Antibody Fv designs against a Helicobacter CheX-like protein

The target was a chemotaxis phosphatase CheX-like domain-containing protein from an unclassified Helicobacter, possibly just one domain of it.

Target sequence: MEILQKALLCAIKDTLNVSMIEDKIPLKRAFVSKIRLDSRTFYIATNKALLLKFALDFLNEENPSNDTLIDISKEMANIAIGKAKVLYEESGIVLKLGIPEFIGNKIINNYNKCIGYKSQNMRCSIYEI

Its site was mostly helical, with hydrophobic side chains bordered by acidic ones. The binder was a 223-residue antibody Fv.

Starting design: VH: QVQLKESGPGLVAPSQSLSITCTVSGFSRNPPIINWVRQPPGKGLEWLGMIYRNGNTSYNSALKSRLSISKDNSKSQVFLKMNSLHTDDTARYYCARRKSFSLAYWGQGTTLTVSS VL: DIQMTQSPASLSASVGETVTITCRASGNIGKRLAWYQQKQGKSPQLLVYYASKLKDGVPSRFSGSGSGTQYSLKINSLQPEDFGSYYCQHNSFFGATFGGGTKLEIK

Predicted complex (target, then binder):
């Protein structure tokens, strides 16, 4: 979880230039994308406020379509777990990063581990399944 | 509507530095995301880099050691700087505004010739 | 870095014909692909974004398609104003890559 925590915070800082703090309460209903790292499965949950900021800052889209929000949700999973892959591989192992899949705007109830982050109204969480 | 105009020196000697200005006009509440693209005579388009709304930058990996993009939001200007010019840098240089995953608005471009 | 292979490099066709231009990406680009038209002496103009969405004002005889690594621009019933150069572009969150271009000439 520590490497995943570092990876998500770095990904948000490097892209949005936003410093996030831990949110003890997992994000409830959100855009959720699934991605694998070898045999491990992760869900990345991002709320609409974070996706809208990303769309504005990286795509210059003030009113992005739902398809765009879904694409950003998948990209956030790719960026976050891609960074985690790099950090894990510093120990000399090689890991295979899967392709992100959007699985819905929903609540995640079944998971092994979860950690959440916030900045103002922007929220995100990582779940390990 | 959004308009973009490039201005630059036209002719520069090899080993010198290039500075091209993109002036953005039109109504906008947020700073634009500006891309730089060049096109050598008779050849295709080459992406150089972009500057995001928050000031972060991304560069073409092959050129990034020589490139710098910056901006002045108070003047609605974006700057492309390229160091250590050589004749292969002769091209028409465009600035373009991003929207979604595309370059939706383009300037007319400005020609740079690198010659002794 | 993603590489874009555009084909053909040149194409001759007559007014009224239908043509297809293709782009292949070196990896999955998730439909983050744009198409541009450039007439001689002019700036590029956006035709298609997100693989298949037409920019407002672009005639419906243009259509984009594709997913993954394979993408196409189709021009139905060519008009005299359609001759020129066409470029695909992978446009990601953090970078972009143009294809080599296709020069479309009148036969």
């Amino acid at each position: 979880m520590e490497i995943l925590q570092k990876a998500l915070l770095c990904a948000i800082k490097d892209t949005l230039n936003v410093s996030m703090i831990e949110d003890k309460i997992p994000l409830k209903r959100a855009f959720v994308s699934k991605i694998r790292l070898d045999s491990r499965t992760f869900y990345i949950a991002t709320n609409k406020a974070l996706l809208l900021k990303f769309a504005l800052d990286f795509l210059n889209e003030e009113n992005p379509s739902n398809d765009t929000l879904i694409d950003i949700s998948k990209e956030m999973a790719n960026i976050a777990i891609g960074k985690a892959k790099v950090l894990y591989e510093e120990s000399g192992i090689v890991l295979k990063l899967g392709i992100p899949e959007f699985i819905g705007n929903k609540i995640i109830n079944n998971y092994n581990k979860c950690i959440g982050y916030k900045s103002q109204n922007m929220r995100c969480s990582i779940y390990e399944i | 509507q959004v308009q973009l105009k490039e201005s630059g020196p036209g002719l520069v000697a090899p080993s010198q530095s290039l500075s091209i200005t993109c002036t953005v006009s039109g109504f906008s509440r947020n700073p634009p995301i500006i891309n730089w693209v060049r096109q050598p005579p008779g050849k295709g388009l080459e992406w150089l880099g972009m500057i995001y709304r928050n000031g972060n930058t991304s560069y073409n990996s092959a050129l990034k050691s020589r490139l710098s993009i910056s901006k002045d939001n108070s003047k609605s200007q974006v700057f492309l700087k390229m160091n250590s010019l050589h004749t292969d840098d002769t091209a028409r240089y465009y600035c373009a505004r991003r929207k979604s995953f595309s370059l939706a608005y383009w300037g007319q471009g400005t020609t740079l010739t690198v010659s002794s | 870095d993603i590489q874009m292979t555009q084909s053909p490099a040149s194409l001759s066709a007559s007014v009224g014909e239908t043509v297809t231009i293709t782009c292949r990406a070196s990896g999955n680009i998730g439909k983050r692909l744009a198409w541009y038209q450039q007439k001689q002496g002019k700036s590029p103009q956006l035709l298609v974004y997100y693989a298949s969405k037409l920019k407002d004002g672009v005639p419906s005889r243009f259509s984009g398609s594709g997913s993954g690594t394979q993408y196409s621009l189709k021009i139905n019933s060519l008009q005299p104003e359609d001759f020129g150069s066409y470029y695909c572009q992978h446009n990601s969150f953090f970078g972009a890559t143009f294809g080599g271009g296709t020069k479309l000439e009148i036969k």

All structures and binding effects described here were inferred by computation, not observed in experiments. Numbering is sequential along each chain, not by an antibody scheme. Binder residues are marked heavy or light; all others are the target's.

At the start, the binder's loops covered target Phe54, Phe58 and Leu59, while heavy Arg53 paired with Asp57 and light Arg32 with Asp71 and Glu75. Each design was compared with the baseline, the best design up to that point.

Design 1. With heavy P32G + light N91L, affinity was predicted to rise. Neither original residue had a steady target contact; heavy Gly32 only grazed Asn60, and light Leu91 stayed clear. Heavy Arg53 and the heavy Arg98 backbone gained hydrogen bonds to Asn60, although the Asp57 salt bridge and a bond to Glu62 were lost. Glycine may have let CDR-H1 relax, but neither mutation was tested alone. Both entered the baseline.

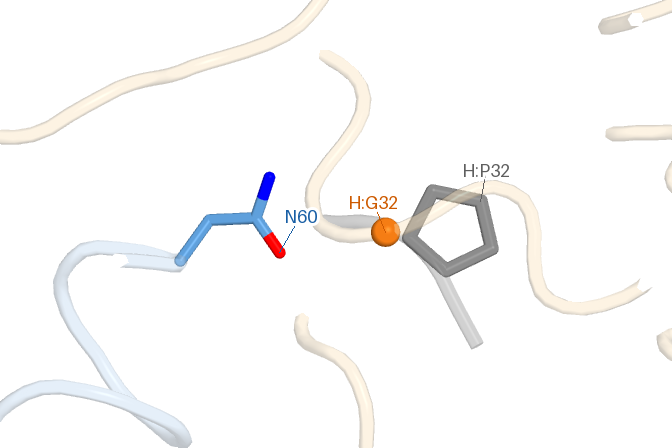
Heavy P32G beside target Asn60, with the old side chain gray, the new one orange and target residues blue. Throughout, dashed lines are the polar contacts of just the one model drawn; a bond that most other predictions lack is treated as absent in the text.

Design 2. The light R32G variant's modelled engagement with the target faded. Glycine gave up the CDR-L1 salt bridges to Asp71 and Glu75, and light Lys53 lost its own to Asp67. New heavy-chain hydrogen bonds to Asp14 and Thr15 apparently could not replace this charge pairing. The baseline stood.

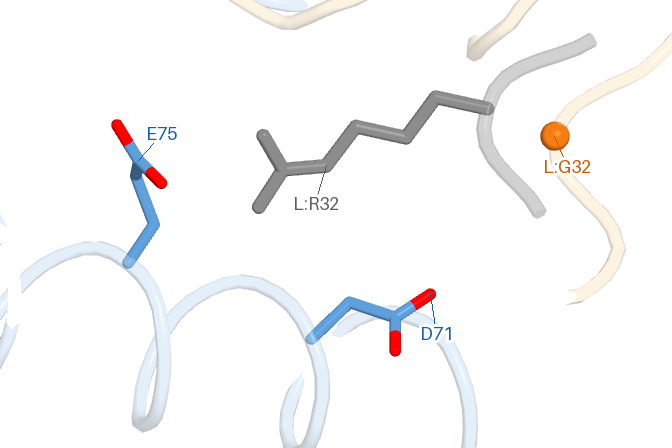
Light R32G with target Asp71 and Glu75.

Design 3. Under heavy I33N, predicted binding was essentially unaffected. Isoleucine in CDR-H1 had rested against Phe58, Leu59 and Asn60. Asparagine instead hydrogen-bonded to the Phe58 backbone and, through its own backbone, to Asn60. Packing seemed to have been traded evenly for polar contacts, and the mutation was not kept.

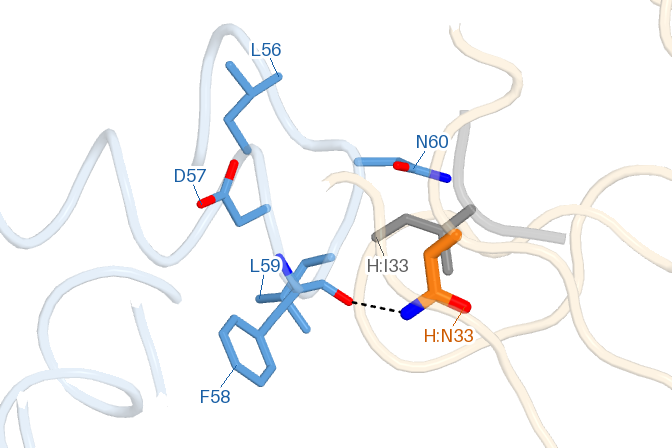
Heavy I33N with target Leu56 through Asn60.

Design 4. When the binder carried heavy R53D + heavy F101W, its computed affinity fell. Heavy Arg53 had touched Leu56 and bonded to Asn60, whereas aspartate put a negative charge near Asp57. Heavy Trp101 kept phenylalanine's contacts with Leu59 and Asp71 and added a hydrogen bond to Thr68, but two light-chain salt bridges disappeared. Repulsion was a plausible cause, though not an isolated one. Neither mutation was kept.

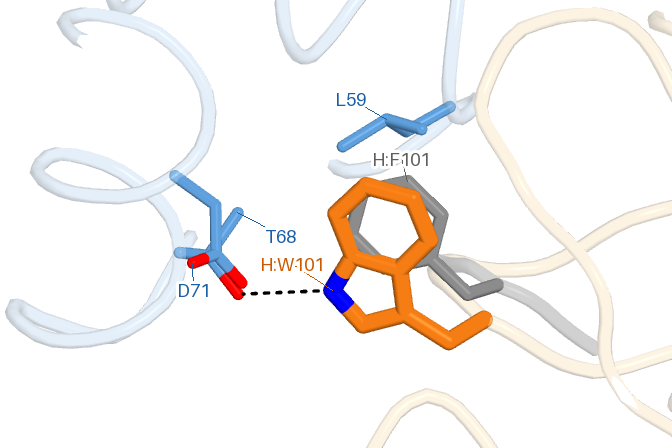
Heavy F101W with target Leu59, Thr68 and Asp71.

Design 5. The light R32N variant's engagement was predicted to weaken. Like glycine, asparagine made no steady contact where arginine had bridged Asp71 and Glu75. Polarity alone seemed insufficient without arginine's reach and charge. The baseline was unchanged.

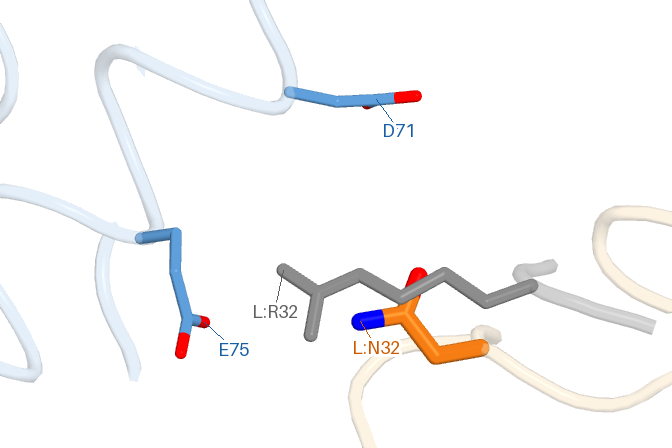
Light R32N with target Asp71 and Glu75.

Design 6. Under heavy I33V, modelled binding was better. Valine, one carbon smaller, kept only Asn60 of isoleucine's three partners. Heavy Arg53 gained packing and a backbone-to-backbone hydrogen bond with Asp57, and heavy Asn54 bonded to the Thr15 backbone, while salt bridges to Glu75 and Asp67 were lost. The same gains had appeared with heavy I33N without benefit, so a side chain both small and nonpolar may have mattered. Valine joined the baseline.

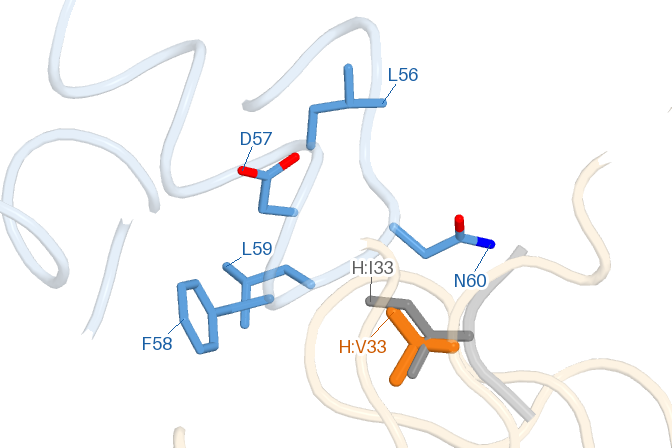
Heavy I33V with target Leu56 through Asn60.

Design 7. With light F93L, affinity was expected to fall. The CDR-L3 phenylalanine had lain against Phe54, Leu59, Asp71, Ile72 and Glu75; leucine reached only Leu59 and Glu75. Heavy Arg98 also lost its bond to the Phe58 backbone. The broad ring probably filled this surface better, and it was retained.

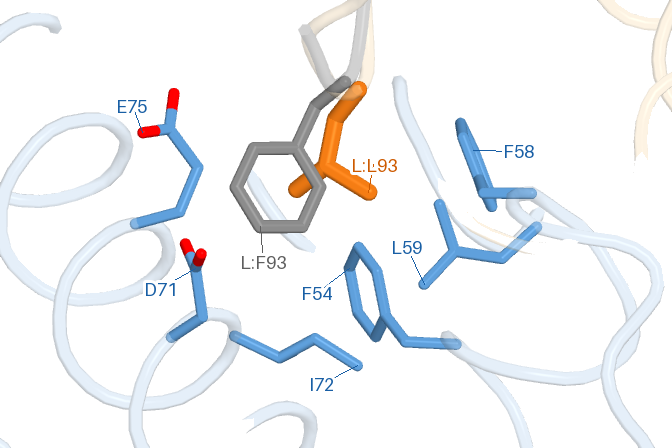
Light F93L with target Phe54, Phe58, Leu59, Asp71, Ile72 and Glu75.

Design 8. The heavy R53I + light Y50R variant's predicted engagement remained about steady. Heavy Ile53 preserved arginine's packing on Leu56 and Asp57 and its backbone bond, losing the bond to Asn60. Light Arg50 replaced tyrosine's hydrogen bond to Asp71 with a salt bridge and also bonded to Thr68. The effects may have cancelled, or both been small. Neither mutation was carried forward.

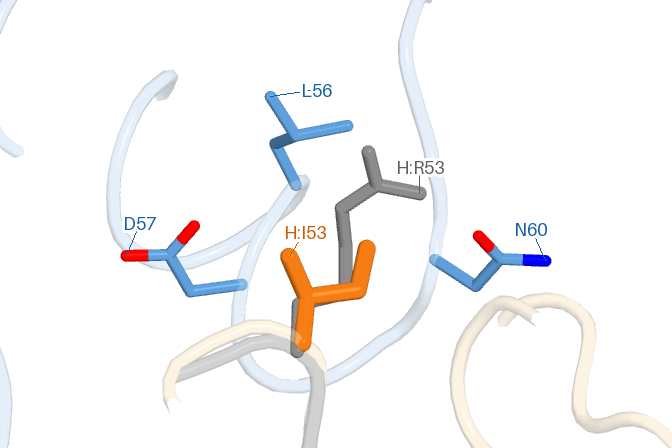
Heavy R53I with target Leu56, Asp57 and Asn60.

Design 9. Under heavy R98E + heavy F101Y, computed binding was far worse. Heavy Arg98 in CDR-H3 had bonded to the Phe58 backbone and Asn60 and leaned on Leu59; glutamate merely brushed all three. Heavy Tyr101 kept the Leu59 contact and added a bond to Asp71, but heavy Arg53 lost both its hydrogen bonds. Charge reversal against an acidic site seemed the likelier cause, though tyrosine could have contributed. Both were discarded.

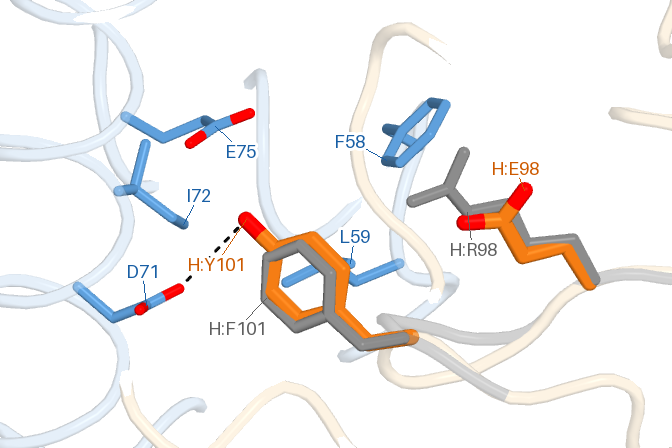
Heavy R98E + heavy F101Y, with the old binder overlaid on the new pose, near target Phe58, Leu59, Asp71, Ile72 and Glu75.

Design 10. When the binder carried heavy Y52F + heavy S102G, its predicted affinity rose. Heavy Phe52 met Phe58 as tyrosine had, and heavy position 102 had no steady contact before or after. The only gain was a hydrogen bond from light Tyr50 to the Asp67 backbone, so the contacts did little to explain the result. Both mutations entered the baseline.

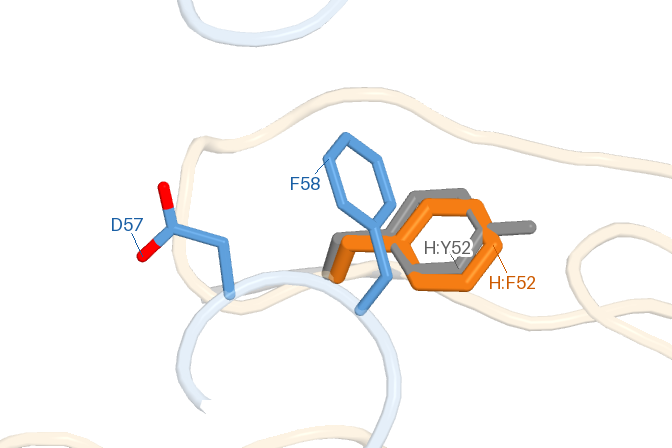
Heavy Y52F with target Asp57 and Phe58.

Design 11. The heavy N54T + heavy R98D variant's modelled engagement dropped sharply. Heavy Thr54 touched Leu16 but gave up asparagine's bonds to Thr15 and Asn17 and its packing on Phe58. Heavy Asp98 kept only the backbone bond to Asn60, and light Arg32 lost Asp71. An acid at heavy position 98 had again accompanied a large loss, though again alongside another mutation. The baseline stood.

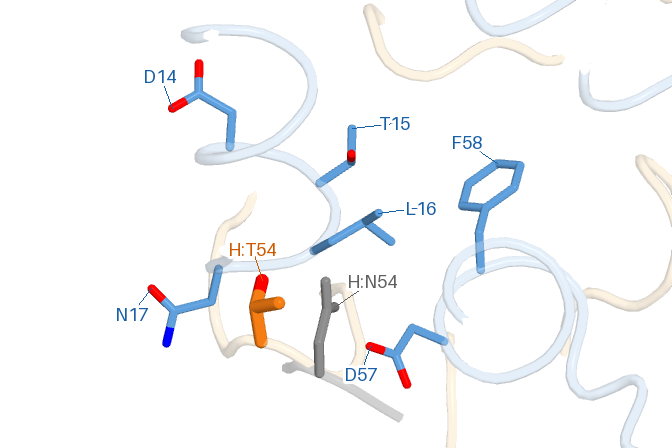
Heavy N54T with target Asp14 through Asn17, Asp57 and Phe58.

Design 12. Under heavy N56S + light F94W, predicted binding was about the same. Heavy Ser56 lost asparagine's bonds to Asp14 and Asn17 and only skimmed Phe58. Light Trp94 still covered Phe54 and Phe58, lost Ile79, and hydrogen-bonded to Glu75 instead of packing against it. The pair appeared tolerated but was not adopted.

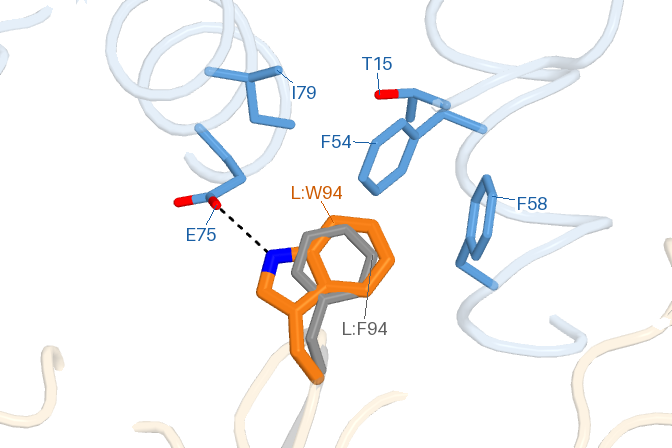
Light F94W with target Thr15, Phe54, Phe58, Glu75 and Ile79.

Design 13. With heavy N56D + light G30L, affinity was predicted to fall. Heavy Asp56 held Asn17 but lost the Asp14 backbone, perhaps because aspartate lacks asparagine's hydrogen-bond donor, and heavy Asn54 lost Thr15. Light Leu30 grazed Ile99 and Pro100, where glycine had grazed Asp71, and two light-chain salt bridges returned. Since the serine design had tolerated losing the Asp14 bond, the added charge or the leucine was more suspect. Neither was kept.

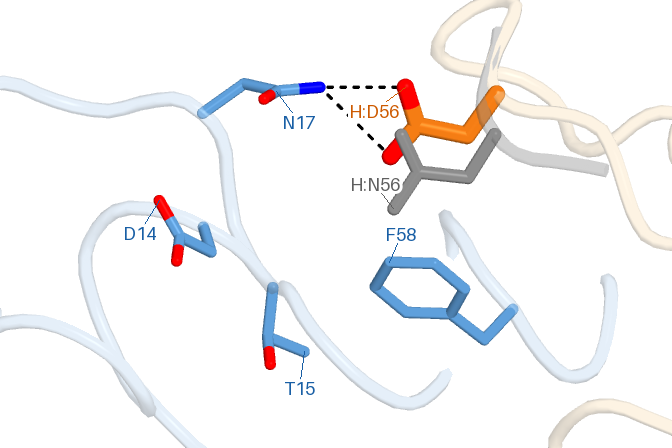
Heavy N56D with target Asp14, Thr15, Asn17 and Phe58.

Design 14. The heavy F52H variant's computed engagement held roughly steady. Histidine lay against Phe58 as phenylalanine had, and light Arg32 regained Glu75. A smaller, more polar ring apparently served about as well in CDR-H2. The baseline kept phenylalanine.

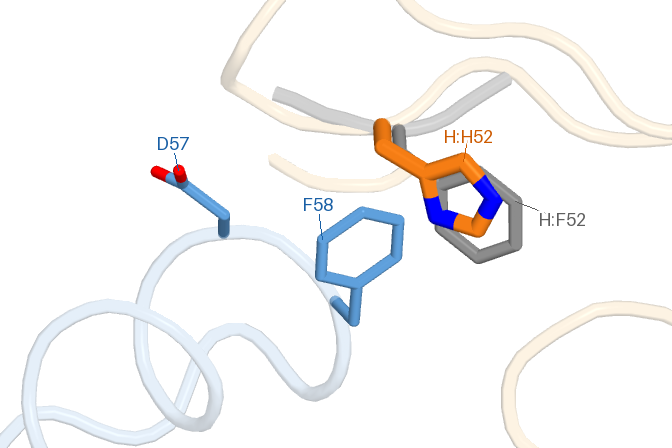
Heavy F52H with target Asp57 and Phe58.

Design 15. Under heavy F52V + light F93G, predicted binding was worse. Heavy Val52 still reached Phe58, but light Gly93 lost all five of phenylalanine's partners and scarcely met Phe58. As with light F93L, heavy Arg98 lost its Phe58 bond, which suggested that the missing light-chain ring mattered, without clearing valine. Both were discarded.

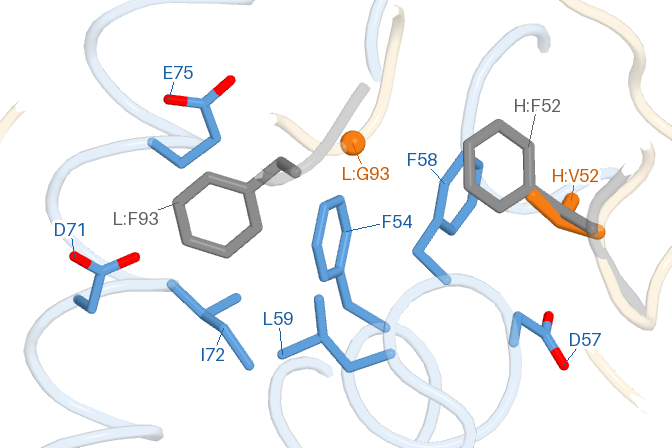
Light F93G + heavy F52V with target Phe54, Asp57, Phe58, Leu59, Asp71, Ile72 and Glu75.

Design 10 was the best overall and was predicted to bind far better than the start, with a confidently modelled interface. It carried heavy P32G + heavy I33V + heavy Y52F + heavy S102G + light N91L.

Final design: VH: QVQLKESGPGLVAPSQSLSITCTVSGFSRNPGVINWVRQPPGKGLEWLGMIFRNGNTSYNSALKSRLSISKDNSKSQVFLKMNSLHTDDTARYYCARRKSFGLAYWGQGTTLTVSS VL: DIQMTQSPASLSASVGETVTITCRASGNIGKRLAWYQQKQGKSPQLLVYYASKLKDGVPSRFSGSGSGTQYSLKINSLQPEDFGSYYCQHLSFFGATFGGGTKLEIK

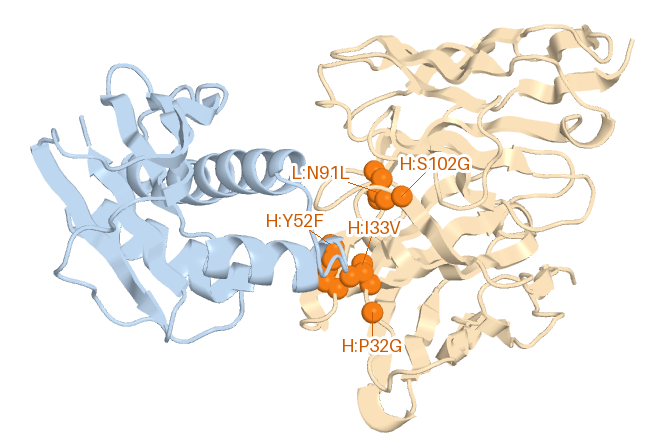
The final complex, with the target pale blue, the binder pale orange and side chains that differ from the start as orange spheres.

The predictions favored aromatic cover over target Phe54, Phe58 and Leu59: phenylalanine at light 93, supported by rings at light 94, heavy 52 and heavy 101. Around this core they favored arginine at heavy 98, reaching the Phe58 backbone, and at light 32, facing Asp71 and Glu75. Heavy Arg53, Asn54, Asn56 and Ser100, with light Tyr50, supplied hydrogen bonds at the rim.

Predicted gains came with modest changes beside these anchors: valine at heavy 33, and paired mutations that included glycines at heavy 32 and 102. The predictions disfavored shrinking light Phe93 or replacing light Arg32 with a short neutral residue. Every design that added an acid, at heavy 53, 56 or 98, also fared worse against this already acidic site, although each carried a second mutation.